The target is an AAA-ATPase-like domain-containing protein from Bacteroidales, possibly a single domain of it: MDCIVETPDYIYIFEFKLDGTADEALRQIEEKGYARPYESDERTLYKIGVSFSSQTGTIDGWKMQG

The starting antibody Fv, with its heavy (H:) and light (L:) chains each numbered sequentially: VH: QVQLKQSGPGLVQPSQSLSITCTVSGFTSTSNEDHWVRQSPGKGLEWLGVIFTDGDTDYNTPFTSRLSINKDNSKSQVFFKMNSLQSNDTAIYYCARTNQSFETVITYWGQGTLVTVSA VL: DILLTQSPVILSVSPGERVSFSCRASQSIFNYLHWYQQRTNGSPRLLIKYASTLADGIPSRFSGSGSGTDFTLSINSVESEDIADYYCQQDYQFPYTFGAGTKLELK

The predicted pose of the binder on its target:
Amino acid sequence: MDCIVETPDYIYIFEFKLDGTADEALRQIEEKGYARPYESDERTLYKIGVSFSSQTGTIDGWKMQG
Amino acid sequence: QVQLKQSGPGLVQPSQSLSITCTVSGFTSTSNEDHWVRQSPGKGLEWLGVIFTDGDTDYNTPFTSRLSINKDNSKSQVFFKMNSLQSNDTAIYYCARTNQSFETVITYWGQGTLVTVSA
Amino acid sequence: DILLTQSPVILSVSPGERVSFSCRASQSIFNYLHWYQQRTNGSPRLLIKYASTLADGIPSRFSGSGSGTDFTLSINSVESEDIADYYCQQDYQFPYTFGAGTKLELK
Repeated sequence: MDCIVETPDYIYIFEFKLDGTADEALRQIEEKGYARPYESDERTLYKIGVSFSSQTGTIDGWKMQG
Repeated sequence: QVQLKQSGPGLVQPSQSLSITCTVSGFTSTSNEDHWVRQSPGKGLEWLGVIFTDGDTDYNTPFTSRLSINKDNSKSQVFFKMNSLQSNDTAIYYCARTNQSFETVITYWGQGTLVTVSA
Repeated sequence: DILLTQSPVILSVSPGERVSFSCRASQSIFNYLHWYQQRTNGSPRLLIKYASTLADGIPSRFSGSGSGTDFTLSINSVESEDIADYYCQQDYQFPYTFGAGTKLELK
């Protein structure tokens, strides 16, 4: 699952992983090439991997990369 | 109580292979990463690679051609194999695991396995 | 690869003194910097995660601060059991890297 948020100065690519790790979510952003459409974009791009727990129904971890 | 127990020390001849088994106990979650780190006088602490929840791996570049990490979840074991050892591979090898809840931080460490490669 | 530079190489202090350990990253790693203690013949022990969060079971005399490139571990009153090597480690990106360590010794 991915969500891309674009502002005038920033691009944020979120990937959510159920019962995985934030690192696994970040790897999926790379594998799926979600940042590829923005290679020539001058805005600052952040990738955010988020892990979500089915047990608690909440986010249980995240990691950001620029 | 989380525990990582590594197979015992090894004496290895040059160009031979190293195998270490890490047995993991005391976990209640399956969403963990298993890392391998070695420690030597020459290079200090050096990250070697990781195996993810789904079995995918990522290896530090110098080791990609000779390192293999695998696991057997039914036995709670992680397997480290490195080929073509030379004298500068003499080190203490650790398995290490991330925290179950807010993971990617390496939290639990095995006791270490001293590996000596004869000159 | 992200280089972590620790200074000084050795800290010599008296019991009860405050001591600080420095770690500098070659690029911004936000707060993805963790501190480990390693006693002689021991495995690394997590002290501080995410630059400033005390790990479970770690005495409150340990604290961490910093973000971006400059990070500090502090012990506000050194005890004899704190004699060890101290390492910073980044997990911002692969490959994960460690600093070369700072040795704490008591006078």

Every structure and binding effect described here is a computational prediction, not a measurement.

Q: True or false: H:F52Y would boost the binder's predicted affinity for the target.

A: False; predicted affinity falls sharply. In CDR-H2, H:F52 rests against E24 and R27 on the target's helix. Tyrosine adds only a hydroxyl, yet the mutant has no reliable pose. The site may lack room or a partner for that polar group.

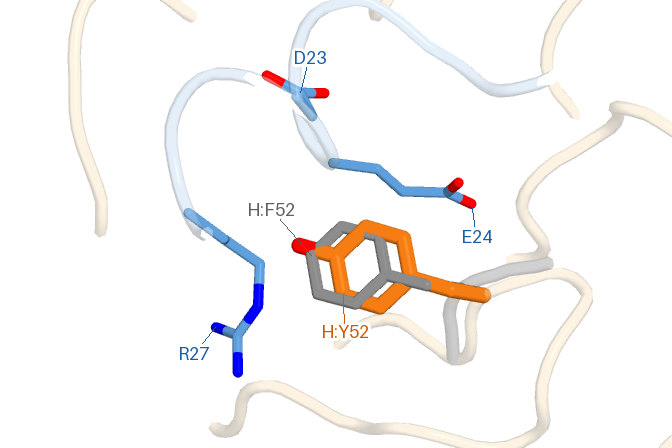
H:F52Y laid onto the earlier pose near target D23, E24 and R27, with the old side chain gray, the new one orange and target residues blue. The close-ups each come from a single predicted structure, whose polar contacts are dashed; the description keeps to bonds found in a majority of the models.

Q: Is L:Y92N a gain or a loss for predicted binding, in your view?

A: Seemingly a gain. The CDR-L3 tyrosine lies against target Q65 and hydrogen-bonds to the backbone of G66. Asparagine bonds to the backbone of target M64 instead, keeping its own main-chain bond to Q65. L:F30 gains packing on Q65 and G66, though L:Y96 loses its bond to target K63. A small amide may suit this strand while leaving room for the neighboring ring. L:Y92N is carried forward.

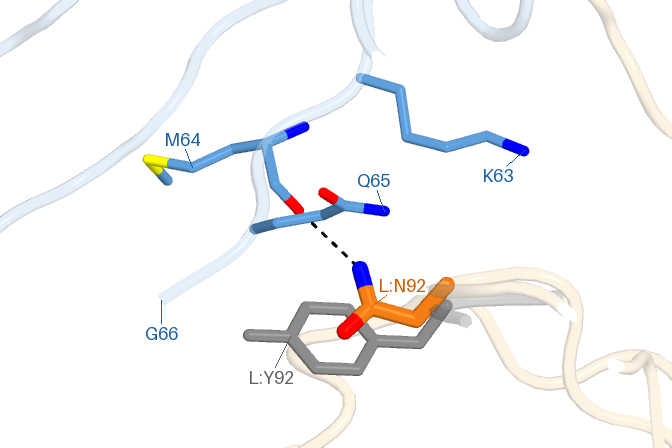
L:Y92N beside target K63, M64, Q65 and G66.

Q: Briefly: L:Y32G and binding?

A: It impairs modelled binding badly. In CDR-L1, L:Y32 covers target K63 and M64 and hydrogen-bonds to the M64 backbone. Glycine makes no lasting contact, and having no side chain at all may also loosen the loop.

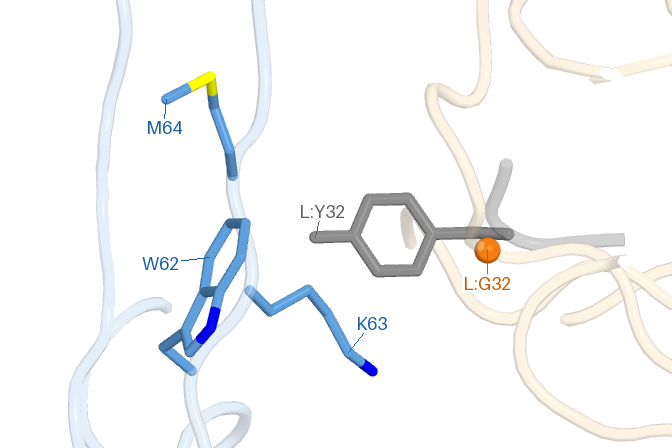
L:Y32G beside target W62, K63 and M64.

Q: True or false: H:D58L/L:F94W would raise predicted affinity.

A: False; it stays about level. In CDR-H2, H:D58 only grazes target R27, and leucine has no stable contact. In CDR-L3, the larger tryptophan adds target L26 to the phenylalanine's packing on D23 and R27. Hydrogen bonds shift elsewhere, with L:Y96 replacing H:T104 as a partner of target K63. Gains and losses may cancel, and neither substitution is kept.

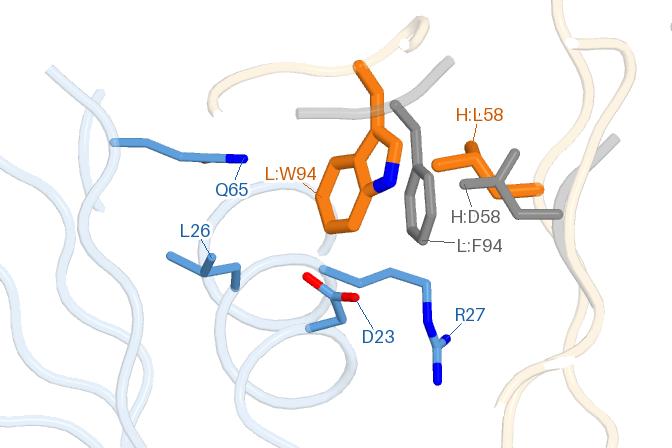
H:D58L/L:F94W with target D23, L26, R27 and Q65.

Q: Would you call H:S101G/H:F102L a gain or a loss for predicted binding?

A: Seemingly neither; a wash. In CDR-H3, serine and glycine at H:101 both merely brush the target near D60. Leucine at H:102 preserves the phenylalanine's packing and main-chain hydrogen bond with D60, suggesting that this contact needs no aromatic ring. The best design so far stands.

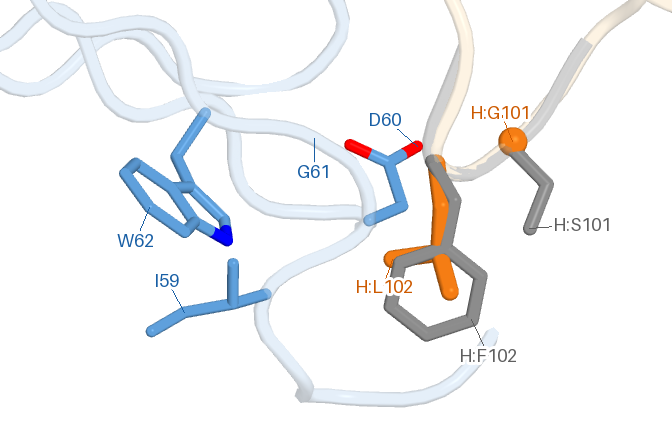
H:S101G/H:F102L beside target I59, D60, G61 and W62.

Q: Briefly: H:F52Y/L:Y32N and binding?

A: The pair greatly impairs predicted binding. It alters the ring on target E24 and R27 and removes the one on K63 and M64, and no trustworthy pose emerges. H:F52Y was very damaging alone, so this mutant says little about the asparagine.

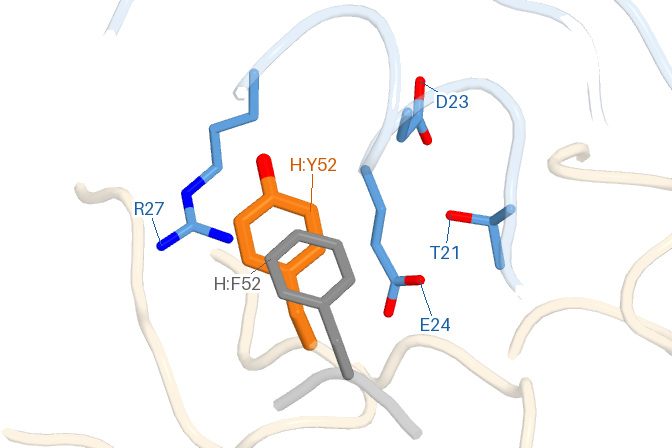
H:F52Y, from the double mutant, near target T21, D23, E24 and R27.

Q: True or false: H:F102Y would strengthen predicted binding.

A: False; it hardly moves. Tyrosine still packs on target D60, but the main-chain hydrogen bond is gone and the hydroxyl finds no steady partner. That bond seems dispensable. Phenylalanine stays.

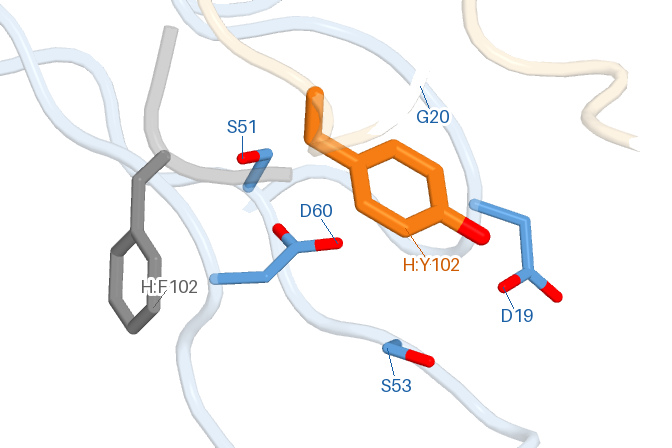
H:F102Y, with the old binder laid onto the new pose, near target D19, G20, S51, S53 and D60.

Q: Would you kindly tell me whether L:Q93R is a gain or a loss for predicted binding?

A: Apparently a gain. The CDR-L3 glutamine scarcely reaches target Q65, whereas arginine lies along it and hydrogen-bonds to the backbone of G66. Its length and hydrogen-bond donors probably outweigh the repulsion from nearby target K47. An unfavorable approach between H:D56 and target E31 also disappears. L:Q93R joins the best design so far.

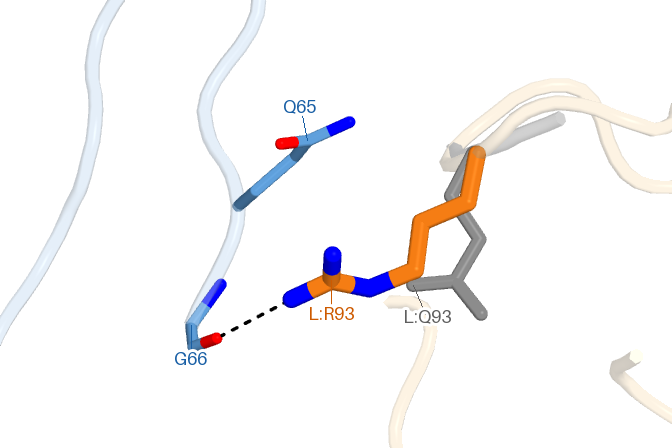
L:Q93R beside target Q65 and G66.

Q: Briefly: H:S31R/H:T57S and binding?

A: The pair improves predicted binding. In CDR-H1, arginine keeps the serine's hydrogen bond to the backbone of target G20, and adds packing on D19 and a salt bridge to D60. In CDR-H2, H:57 only skims target R27 before and after, while H:T53 gains hydrogen bonds to E24. A positive charge on this acidic patch is the likelier cause, but neither substitution is tested alone. Both are kept.

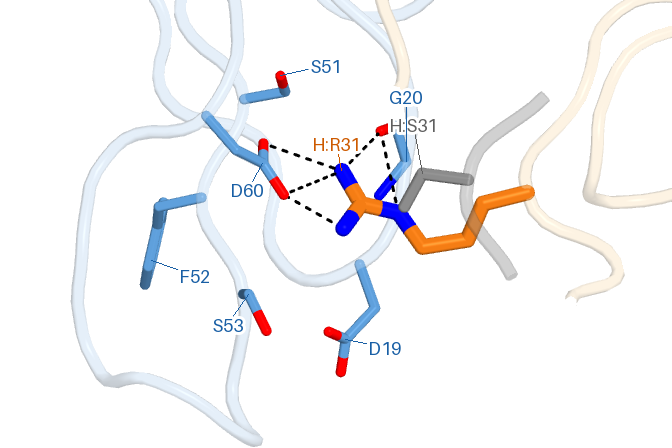
H:S31R near target D19, G20, S51, S53 and D60.

Q: True or false: L:F30N would boost predicted affinity.

A: False; it goes down. This CDR-L1 phenylalanine spreads over target Y46, M64, Q65 and G66. Asparagine offers a hydrogen bond to the M64 backbone instead, and L:R93 loses its bond to G66. The polar contact seems a poor trade for broad packing, so phenylalanine stays.

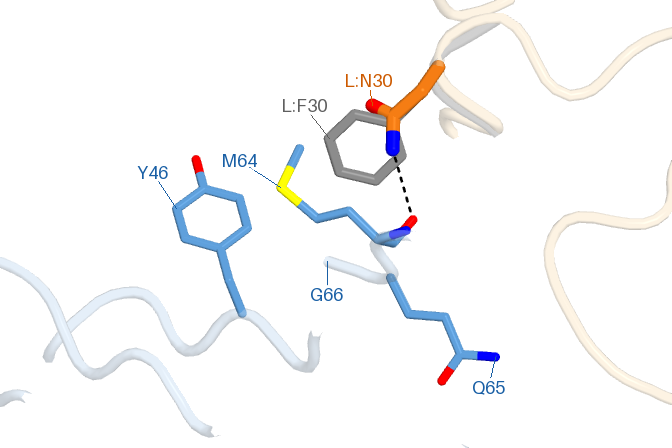
L:F30N beside target Y46, M64, Q65 and G66.

Q: Is the reversion L:N92Y a gain or a loss for predicted binding?

A: Seemingly a loss. Tyrosine regains its contacts with target Q65 and G66 but gives up the bond to the M64 backbone. L:F30 comes away from Q65 and G66, and L:Y32 stops packing on M64. This supports the idea that a bulky residue here hinders its neighbors. Asparagine remains.

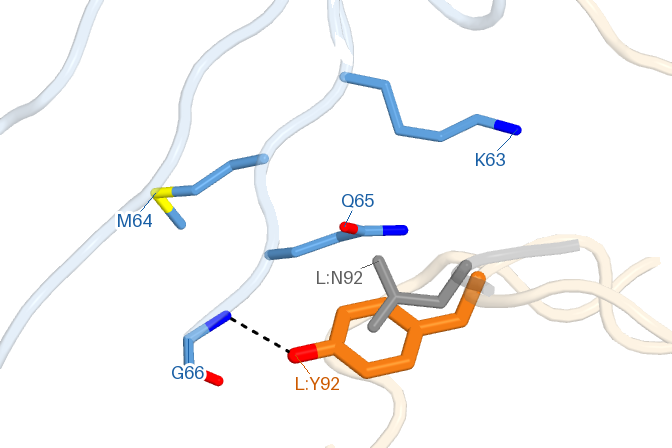
L:N92Y beside target K63, M64, Q65 and G66.

Q: Briefly: L:Y32F/L:D91Q and binding?

A: Predicted binding suffers heavily. Phenylalanine still packs on target K63 and M64 but cannot hydrogen-bond to the M64 backbone. In CDR-L3, glutamine keeps the main-chain bond to K63 but removes a negative charge near that lysine. Either loss could matter, and this mutant cannot separate them. Neither substitution is kept.

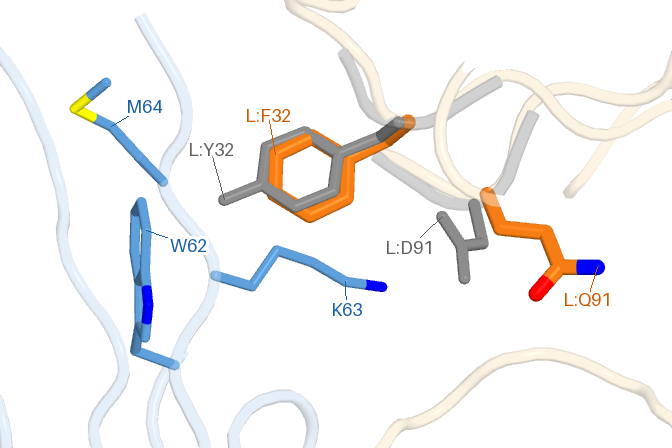
L:Y32F/L:D91Q beside target W62, K63 and M64.

Q: True or false: L:Y32N alone would raise predicted affinity.

A: False; it stays roughly level. Asparagine makes only glancing contact with target K63 and M64, giving up the tyrosine's packing and hydrogen bond. Those are evidently not essential in this design, and the contacts do not explain why asparagine is tolerated when glycine was not. Tyrosine is retained.

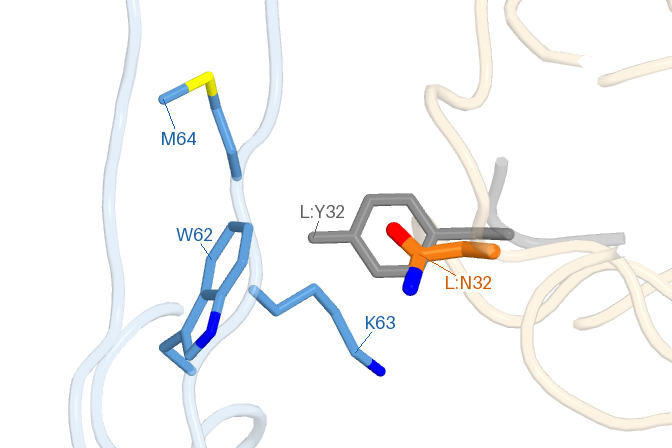
L:Y32N beside target W62, K63 and M64.

Q: In your view, is H:F102V/L:Y32K a gain or a loss for predicted binding?

A: Seemingly a large loss, with no dependable pose. Valine shortens the side chain that rests on target D60, while lysine brings a positive charge to the position facing target K63. Repulsion is plausible, but either substitution could be responsible. Both are dropped.

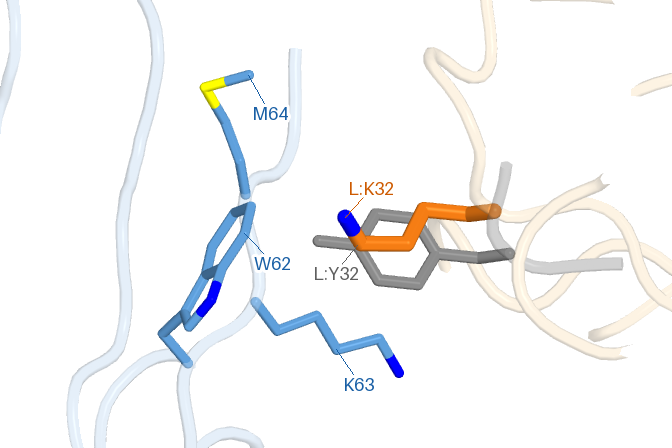
L:Y32K, from the double mutant, beside target W62, K63 and M64.

Q: Briefly: L:D91R and binding?

A: It severely impairs modelled binding. Arginine keeps the main-chain bond to target K63 and gains a salt bridge to D23, but sets its charge beside K63. H:T104 loses its contacts with D23 and K63, and L:F94 stops packing on D23. Repulsion and crowding probably outweigh the new bridge, so aspartate stays.

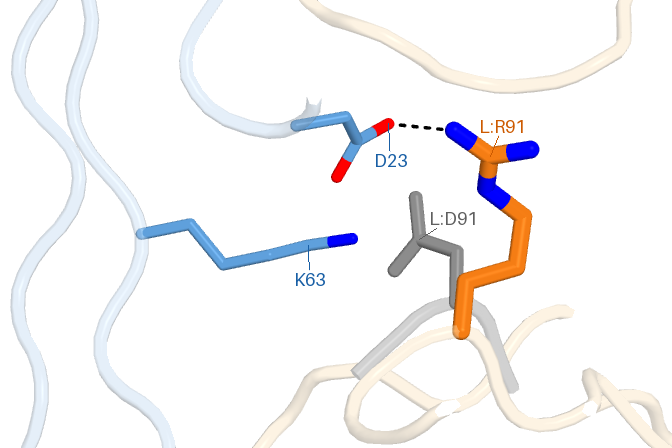
L:D91R with target D23 and K63.

The best design overall carries H:S31R/H:T57S/L:Y92N/L:Q93R. It is predicted to bind far better than the start, with a confidently modelled interface.

Its sequence is: VH: QVQLKQSGPGLVQPSQSLSITCTVSGFTSTRNEDHWVRQSPGKGLEWLGVIFTDGDSDYNTPFTSRLSINKDNSKSQVFFKMNSLQSNDTAIYYCARTNQSFETVITYWGQGTLVTVSA VL: DILLTQSPVILSVSPGERVSFSCRASQSIFNYLHWYQQRTNGSPRLLIKYASTLADGIPSRFSGSGSGTDFTLSINSVESEDIADYYCQQDNRFPYTFGAGTKLELK

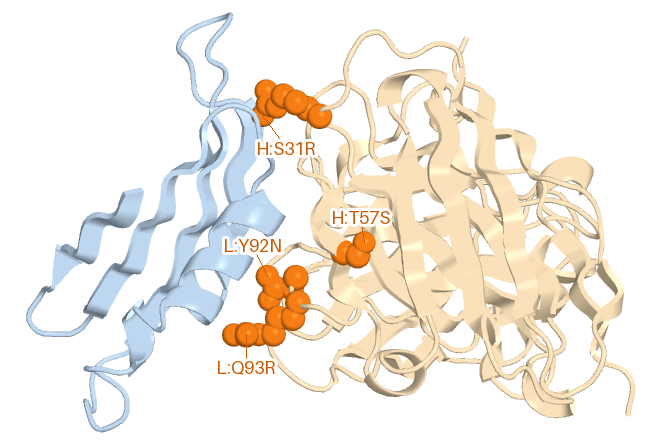
The final complex, with the target pale blue, the binder pale orange and the side chains that differ from the start as orange spheres.

Along the target's K63 to G66 stretch, the predictions favor hydrogen bonds to the backbone combined with close packing: a compact amide at L:92, a long arginine at L:93 and a broad ring at L:30. L:32 works as tyrosine and tolerates asparagine, and L:91 is best left as aspartate.

On the target's helix, they favor phenylalanine at H:52 against E24 and R27. H:T53, H:D56, H:E33, H:T104, L:F94 and L:Y96 complete the contacts around T21 to R27, though most of these are untested. Near acidic D19 and D60, arginine at H:31 appears well suited, while H:102 accepts phenylalanine, tyrosine or, alongside H:S101G, leucine.

The predictions argue against a hydroxyl on the H:52 ring, glycine at L:32, tyrosine at L:92, asparagine at L:30 and, probably, positive charge next to target K63. An added contact seems to help little when it displaces those of its neighbors.